An aspartate in a helix of the target was the most distinctive residue of the site, cradled by backbone hydrogen bonds from the binder's CDR-H2. The target was the putative regulatory protein J5585_09630 from Bacillota, possibly a single domain of it, and the binder was an antibody Fv.

Target sequence: MKFIGIGYGSMVSGDRIIAVCSPESAPVKRMVSDAKDSGRLIDVTCGKKTKAVIVTDSDHIILSALSAESLSEKLDAAEE

Starting Fv: VH: EVKLVESGGDLVKPGGSLKLSCAASGFTSNRYGTSWVRQTPDKRLEWVATIGIGGDRTYYPDSVKGRFTISRDNAKNTLYLQIDSLKSEDTAIYFCARTDVVIMTTYWGQGTSVTVSS VL: DIVMTQSPATLSVTPGDRVSLSCRASQTRYILLHWYQQKSHESPRLLIKFASESMSGIPSRFSGSGSGSDFTLSINSVEPEDVGVYYCQNFSLSNNTFGGGTKLEIK

In silico complex, binder last:
């Protein structure tokens, strides 16, 4: 799986994504807070509103300004 | 529309090997992670293997690592689980499951039965 | 490893009852909690993702709640078709663990 764009020139390997979550969910907000406190939060929003929370296979949590729909399109378009 | 069908389960002796297959049809996207989950006779569920959406990364719990190997053949739309050095505790129904990593829709097959007995 | 503990092991009810099924994780961090239903002779079906988000097509009588380490699946009016075993799962590639299940049966 190739890298996909997650906003503002940032890239992640599609293979490392295990879930794309809503930033509005209470369990997800807690996970983001825990990741921030443990130094595992990667914020690539560049100050814009978070539209998706990406859970990776390394326990890193990525905040993206791209919507789940935009991320879906990028994942579907990625060649293996 | 979408369908997963497992096969290859059998009765084997301890120390034996099997190769399980999961035939997929009707899937139209590339964003599915695929897993094998087994159900033991006491009805407990145990995850045993995952292959990532690109096929480059594989994951196993310590209980089966080194004995189980997940792989796929994209030309045949088929996923495999090689299970070696079988033990009695490997007796289970083995399910193939595919999860869309964005919407979390999960599809399960009907399972294939593996019995490890002297 | 994360241990997922479900209670009760068996729940015997009358149709129309409101029931609650408990799931407790051995830690409070990094829990992505899912609920599955497995009817007799069927494969599991995902009901609730991320503790409280119902999957498409799931009857509205099912709801999930909780965060941290304590989670609940509620059925506000049990139907006979709800008979089966319910599993919670911590969804992770490195800590993918299921609870032992709660069997729901009709008296």
């Amino acid at each position: 799986m190739k890298f996909i764009g997650i906003g503002y020139g940032s890239m992640v390997s599609g293979d490392r994504i295990i879930a794309v979550c809503s930033p509005e969910s209470a369990p997800v907000k807690r996970m983001v807070s825990d990741a921030k406190d443990s130094g595992r939060l990667i914020d690539v929003t560049c100050g814009k509103k978070t539209k998706a929370v990406i859970v990776t296979d390394s326990d890193h949590i990525i905040l993206s300004a791209l919507s789940a729909e935009s991320l879906s399109e990028k994942l579907d378009a990625a060649e293996e | 529309e979408v369908k997963l069908v497992e096969s290859g389960g059998d009765l084997v002796k301890p120390g034996g090997s099997l190769k399980l297959s999961c035939a997929a049809s009707g899937f139209t996207s590339n964003r599915y992670g695929t897993s094998w989950v087994r159900q033991t006779p006491d009805k407990r569920l145990e995850w045993v293997a995952t292959i990532g959406i690109g096929g480059d990364r594989t994951y196993y719990p310590d209980s089966v690592k080194g004995r189980f190997t997940i792989s796929r053949d994209n030309a045949k739309n088929t996923l495999y689980l090689q299970i070696d050095s079988l033990k009695s505790e490997d007796t289970a129904i083995y399910f193939c499951a595919r999860t869309d990593v964005v919407i979390m829709t999960t599809y399960w097959g009907q399972g294939t039965s593996v019995t490890v007995s002297s | 490893d994360i241990v997922m503990t479900q209670s009760p092991a068996t729940l015997s009810v009358t149709p129309g009852d409101r029931v609650s099924l408990s799931c407790r994780a051995s830690q409070t961090r990094y829990i992505l909690l899912h609920w599955y239903q497995q009817k007799s002779h069927e494969s599991p079906r995902l009901l609730i993702k991320f503790a409280s988000e119902s999957m498409s097509g799931i009857p509205s009588r099912f709801s999930g709640s909780g965060s941290g380490s304590d989670f609940t699946l509620s059925i506000n009016s049990v139907e006979p078709e709800d008979v089966g075993v319910y599993y919670c799962q911590n969804f992770s590639l490195s800590n993918n663990t299921f609870g032992g299940g709660t069997k729901l049966e009709i008296k």

Every structure and every verdict on binding came from prediction, not measurement. Numbering is sequential along each chain; binder residues are marked heavy or light, and all others belong to the target.

Initially, heavy G54, G55 and D56 held that aspartate, D15. CDR-H3 lay along the strand from I18 to V20, CDR-H1 met the helix bearing S72, L75 and D76, and the light chain reached C21, M31 and D34. Each mutant was made from, and compared with, the best design so far, called the baseline.

## Mutant 1: CDR-H2

With heavy G to L at position 55, R to K at 57 and Y to F at 59, the Fv was predicted to bind worse. No reliable pose emerged. Phenylalanine lacks the hydroxyl that probably linked heavy Y59 to D57, and leucine may have strained the turn around D15, but neither effect was isolated.

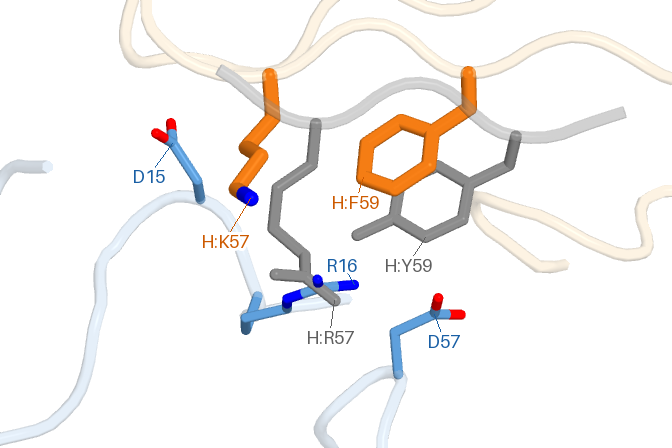
Heavy R to K at position 57 and Y to F at 59, with old side chains gray, new ones orange and target D15, R16 and D57 blue. Each close-up shows one of several predicted models, with close polar atoms joined by dashes; the text goes by what most predictions agree on, which may be fewer bonds.

## Mutant 2: CDR-H1 and CDR-H3

Heavy N to R at position 30 and V to Y at 101 made predicted binding far worse. The complex could not be modelled confidently. Heavy N30 had hydrogen-bonded to the D76 backbone, while heavy V101 had rested on I18 and paired backbones with V20, a close fit that tyrosine may have crowded.

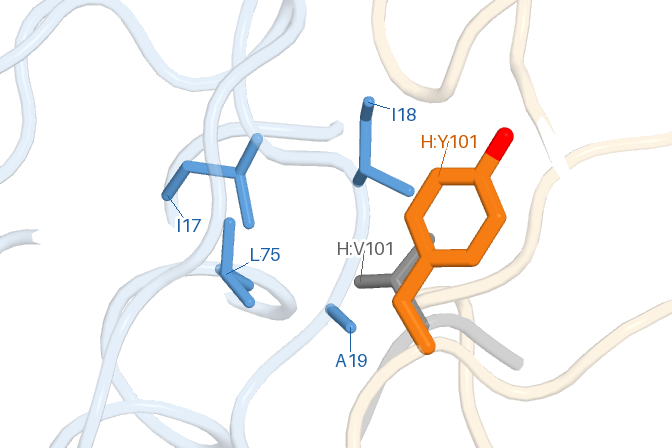
Heavy V to Y at position 101, beside target I17, I18, A19 and L75.

## Mutant 3: CDR-H1, CDR-H3 and CDR-L3

Heavy R to N at position 31 and I to T at 103, with light L to P at 93, left predicted binding about the same. Heavy N31 traded the D76 salt bridge for hydrogen bonds to S72 and the D76 backbone, suggesting that the charge was replaceable. Light P93 still met I18 and D57, and heavy 103 remained without a stable contact.

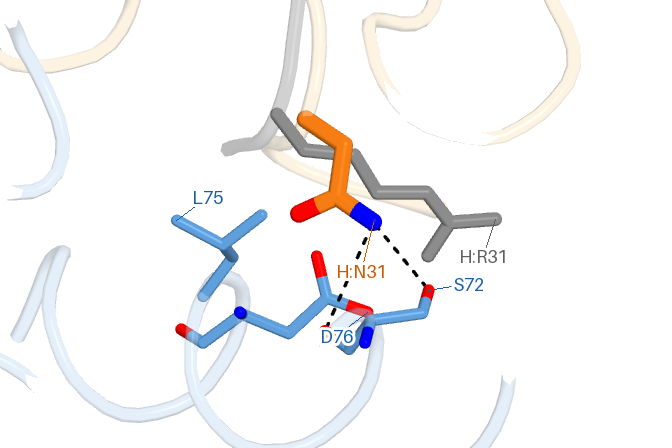
Heavy R to N at position 31, beside target S72, L75 and D76.

## Mutant 4: heavy arginines

The mutant carrying heavy R to L at position 31 and R to K at 57 was predicted to bind far worse. The arginines had formed salt bridges with D76 and D57, respectively. Leucine offers no polar substitute, and lysine has fewer hydrogen-bond donors, but an uncertain pose left the cause open.

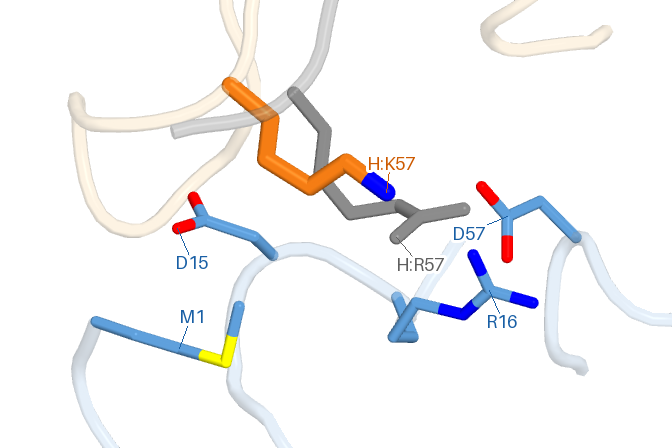
Heavy R to K at position 57, beside target M1, D15, R16 and D57.

## Mutant 5: CDR-H3 and CDR-L1

After heavy V to S at position 102 and light R to K at 29, predicted binding was far worse. Heavy V102 had leaned on V20 and S72, and light R29 on D34. Serine may have given up useful nonpolar contact, although the new arrangement was too doubtful to read.

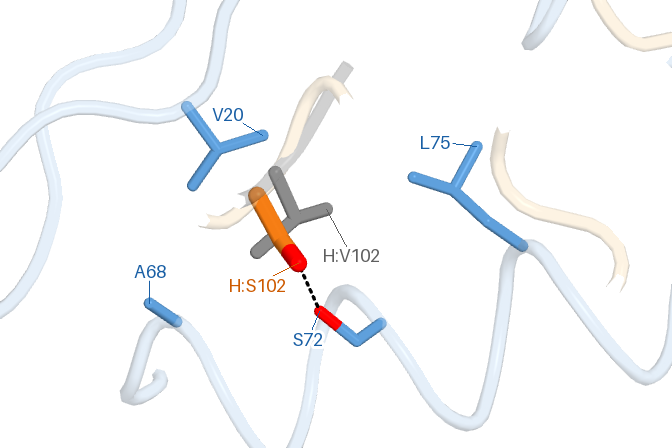
Heavy V to S at position 102, beside target V20, A68, S72 and L75.

## Mutant 6: exchanging glycines

Given heavy G to N at position 54 and D to G at 56, plus light S to G at 92, the Fv was predicted to bind about as well as before. Its pose changed, however: the backbone at heavy 54 and 56 bonded to D76 instead of D15. Light 92 still only grazed I18. The starting design remained the baseline.

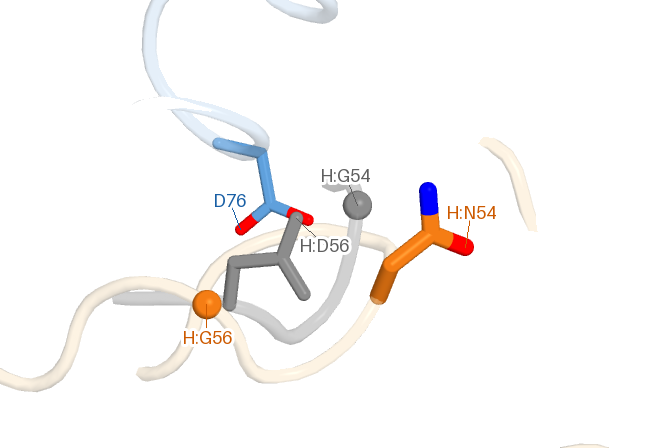
Heavy G to N at position 54 and D to G at 56 near target D76, with the old binder laid onto the new pose.

## Mutant 7: CDR-H1, CDR-H2 and CDR-L1

Heavy R to Y at position 31 and R to N at 57, with light T to E at 28, gave a mutant predicted to bind worse. Its placement was unreliable. Neither heavy replacement could keep its predecessor's salt bridge, and light E28 put a charge where threonine had brushed both basic R30 and acidic D34.

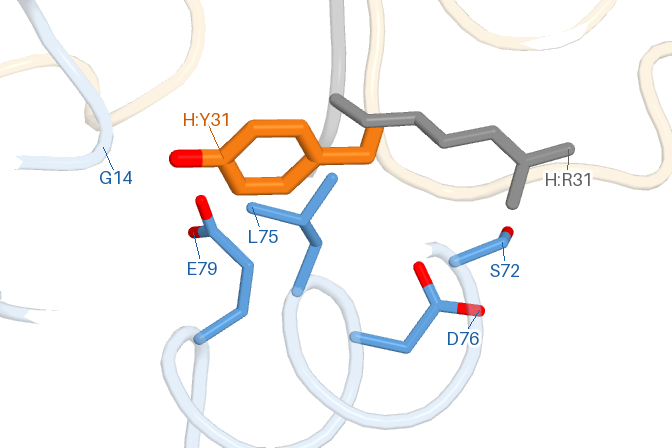
Heavy R to Y at position 31, beside target G14, S72, L75, D76 and E79.

## Mutant 8: CDR-L1 and CDR-L2

With light Y to L at position 30 and S to E at 52, the Fv was predicted to bind better and became the baseline. Where tyrosine had skimmed M31 and D34, light L30 settled against M31, V55 and D59. Light E52, at a previously idle position, met P27 and formed a salt bridge with target R30. Heavy R31 also gained a backbone hydrogen bond to D76. Closer nonpolar fit and charge pairing were both plausible contributors.

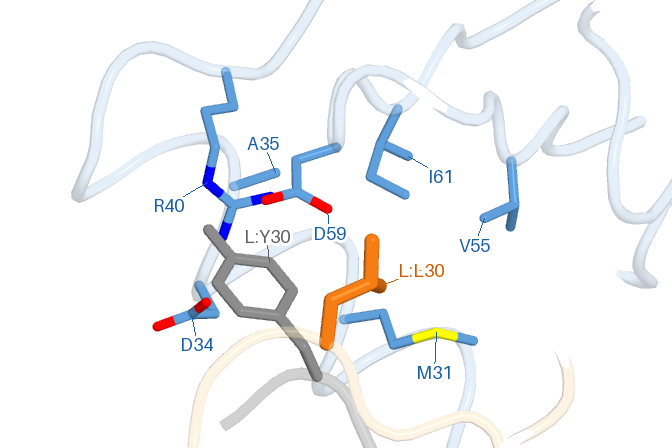
Light Y to L at position 30, beside target M31, D34, V55 and D59.

## Mutant 9: CDR-H1, CDR-H2 and CDR-L2

Heavy S to N at position 29 and G to S at 54, with light E to D at 53, made little difference to predicted binding. Heavy S54 added a hydrogen bond to D15, light D53 kept its bond to S25 and touched P27, and heavy N29 stayed peripheral. The added contacts brought no evident benefit, and the mutations were not kept.

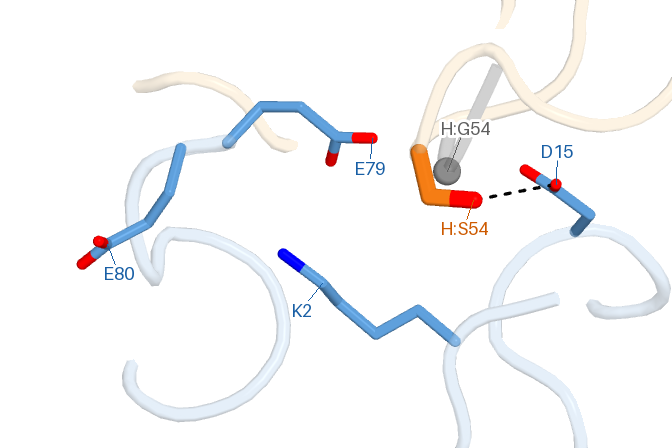
Heavy G to S at position 54, beside target K2, D15, E79 and E80.

## Mutant 10: neighbours in CDR-H2

Heavy I to K at position 53 and G to H at 54 produced an Fv predicted to bind far worse. Both positions had bonded to D15 through their backbones. A new charge or a bulky ring may have disrupted this turn, though no trustworthy pose showed how.

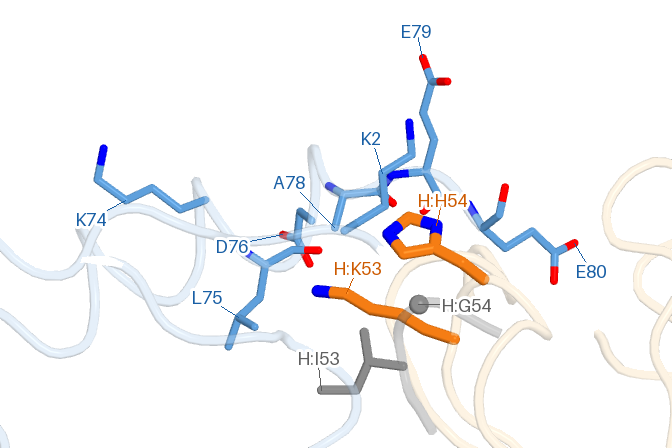
Heavy I to K at position 53 and G to H at 54, laid onto the baseline pose near target K2, L75, D76 and E79.

## Mutant 11: CDR-H1, CDR-L1 and CDR-L3

When heavy N to W at position 30 joined light R to D at 29 and L to F at 93, predicted binding worsened. Heavy W30 lay against E79, giving up the hydrogen bonds to D76. Light D29 exchanged a like-charge approach to R40 for one to D34, and light F93 kept I18 but left R16 and D57 for I17. Light L30 also lost V55, so the cost may have been distributed.

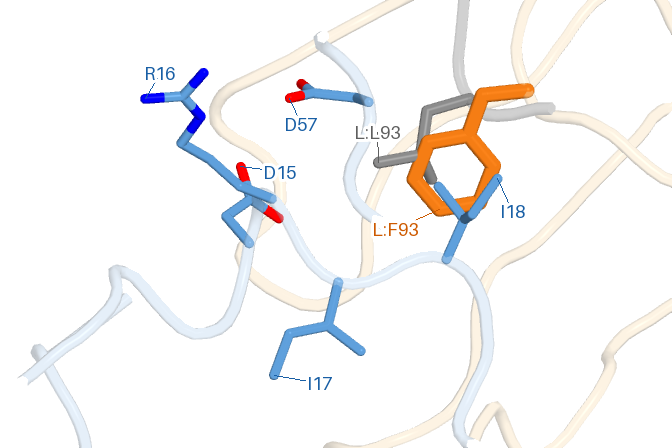
Light L to F at position 93, beside target R16, I17, I18 and D57.

## Mutant 12: CDR-H2 and CDR-L2

The pairing of heavy R to Y at position 57 with light E to K at 52 was predicted to bind far worse. The new contacts could not be assigned. Lysine probably turned attraction to target R30 into repulsion, while tyrosine may have fitted poorly among M1, D15 and R16.

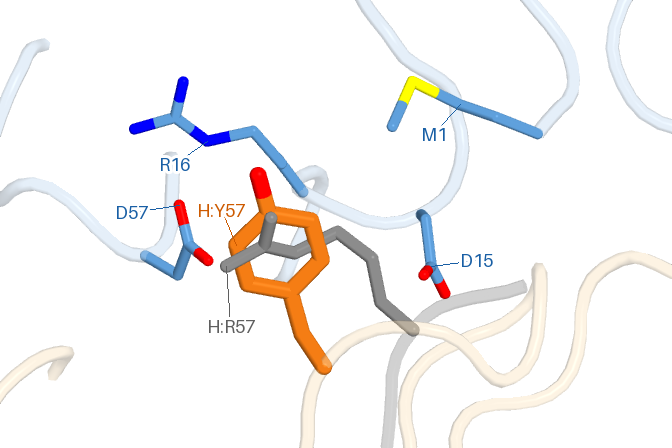
Heavy R to Y at position 57, beside target M1, D15, R16 and D57.

## Mutant 13: across the heavy loops

Heavy S to A at position 29, R to K at 57 and V to T at 102 left predicted binding far worse. No dependable pose resulted. Threonine put a hydroxyl where valine had met V20. Every mutant with lysine at heavy 57 or a polar residue at heavy 102 had fared badly, though always alongside other mutations.

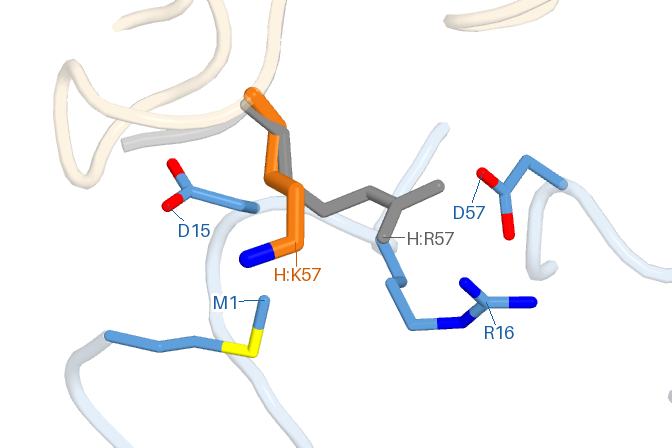
Heavy R to K at position 57, laid onto the baseline pose near target M1, D15, R16 and D57.

## Mutant 14: CDR-H1, CDR-L1 and CDR-L2

Carrying heavy R to F at position 31, with light L to H at 30 and F to L at 50, this mutant was predicted to bind worse. Heavy F31 nestled among I4, V20, L71, S72 and L75 but lost the hydrogen bonds to S72 and D76. Light H30 lost M31 and V55, and light L50 scarcely reached C21 and P27. These losses apparently outweighed the new packing.

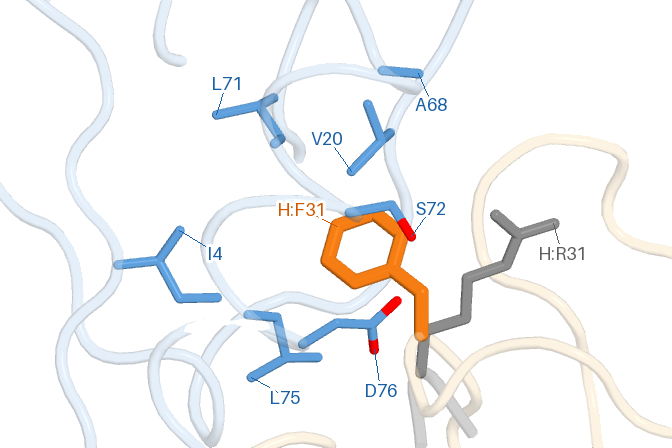
Heavy R to F at position 31, beside target I4, V20, L71, S72, L75 and D76.

## Mutant 15: CDR-H1 and CDR-H2

With heavy G to I at position 33, D to S at 56 and R to S at 57, the Fv was predicted to bind better and became the baseline. Heavy I33 reached I18, and both serines hydrogen-bonded to D15, removing the like charges beside D15 and R16. Heavy I53 gained I17 and light L32 gained I18, although heavy V102 lost V20 and heavy R31 its backbone bond to D76. Reduced repulsion and fuller packing may both have helped.

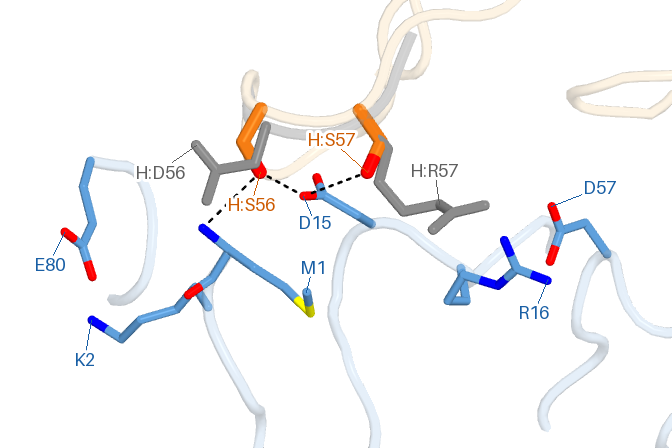
Heavy D to S at position 56 and R to S at 57, beside target M1, D15, R16 and D57.

## What the predictions favored

Mutant 15, which retained light L30 and E52 from mutant 8, was the best design overall. It was predicted to bind far better than the start, with moderate confidence in its modelled interface.

Final Fv: VH: EVKLVESGGDLVKPGGSLKLSCAASGFTSNRYITSWVRQTPDKRLEWVATIGIGGSSTYYPDSVKGRFTISRDNAKNTLYLQIDSLKSEDTAIYFCARTDVVIMTTYWGQGTSVTVSS VL: DIVMTQSPATLSVTPGDRVSLSCRASQTRLILLHWYQQKSHESPRLLIKFAEESMSGIPSRFSGSGSGSDFTLSINSVEPEDVGVYYCQNFSLSNNTFGGGTKLEIK

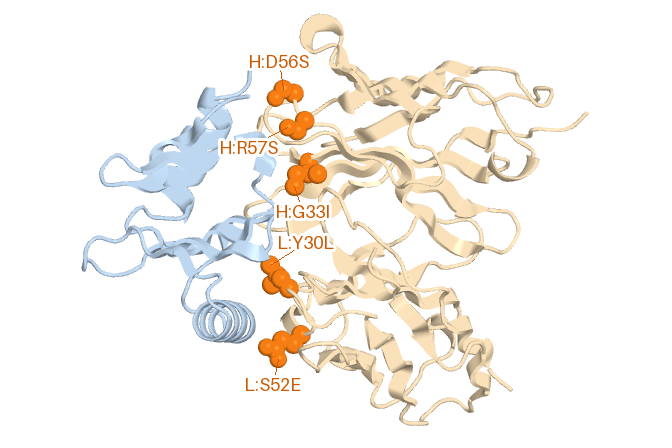
The final complex, with the target pale blue, the binder pale orange and side chains differing from the start as orange spheres.

The predictions favored small, neutral residues around D15: heavy G54 and G55 for backbone bonds, and heavy S56 and S57 for hydroxyls. Hydrophobic side chains covered I17 to C21 and M31, notably heavy I33, I53, V101 and M104 and light L30, L32, F50, F91 and L93. Polar partners lined the rim, with acidic light E52 facing target R30, light E53 bonding to S25, heavy N30 and R31 engaging D76 and S72, and heavy R72 and N74 holding E79.

Because mutations always came in groups, the cautions remained inferences. The predictions disfavored large side chains at heavy 54, 55 and 101, polar ones at heavy 102, hydrophobic or aromatic ones at heavy 30 and 31, lysine, asparagine or tyrosine at heavy 57, and a positive charge at light 52.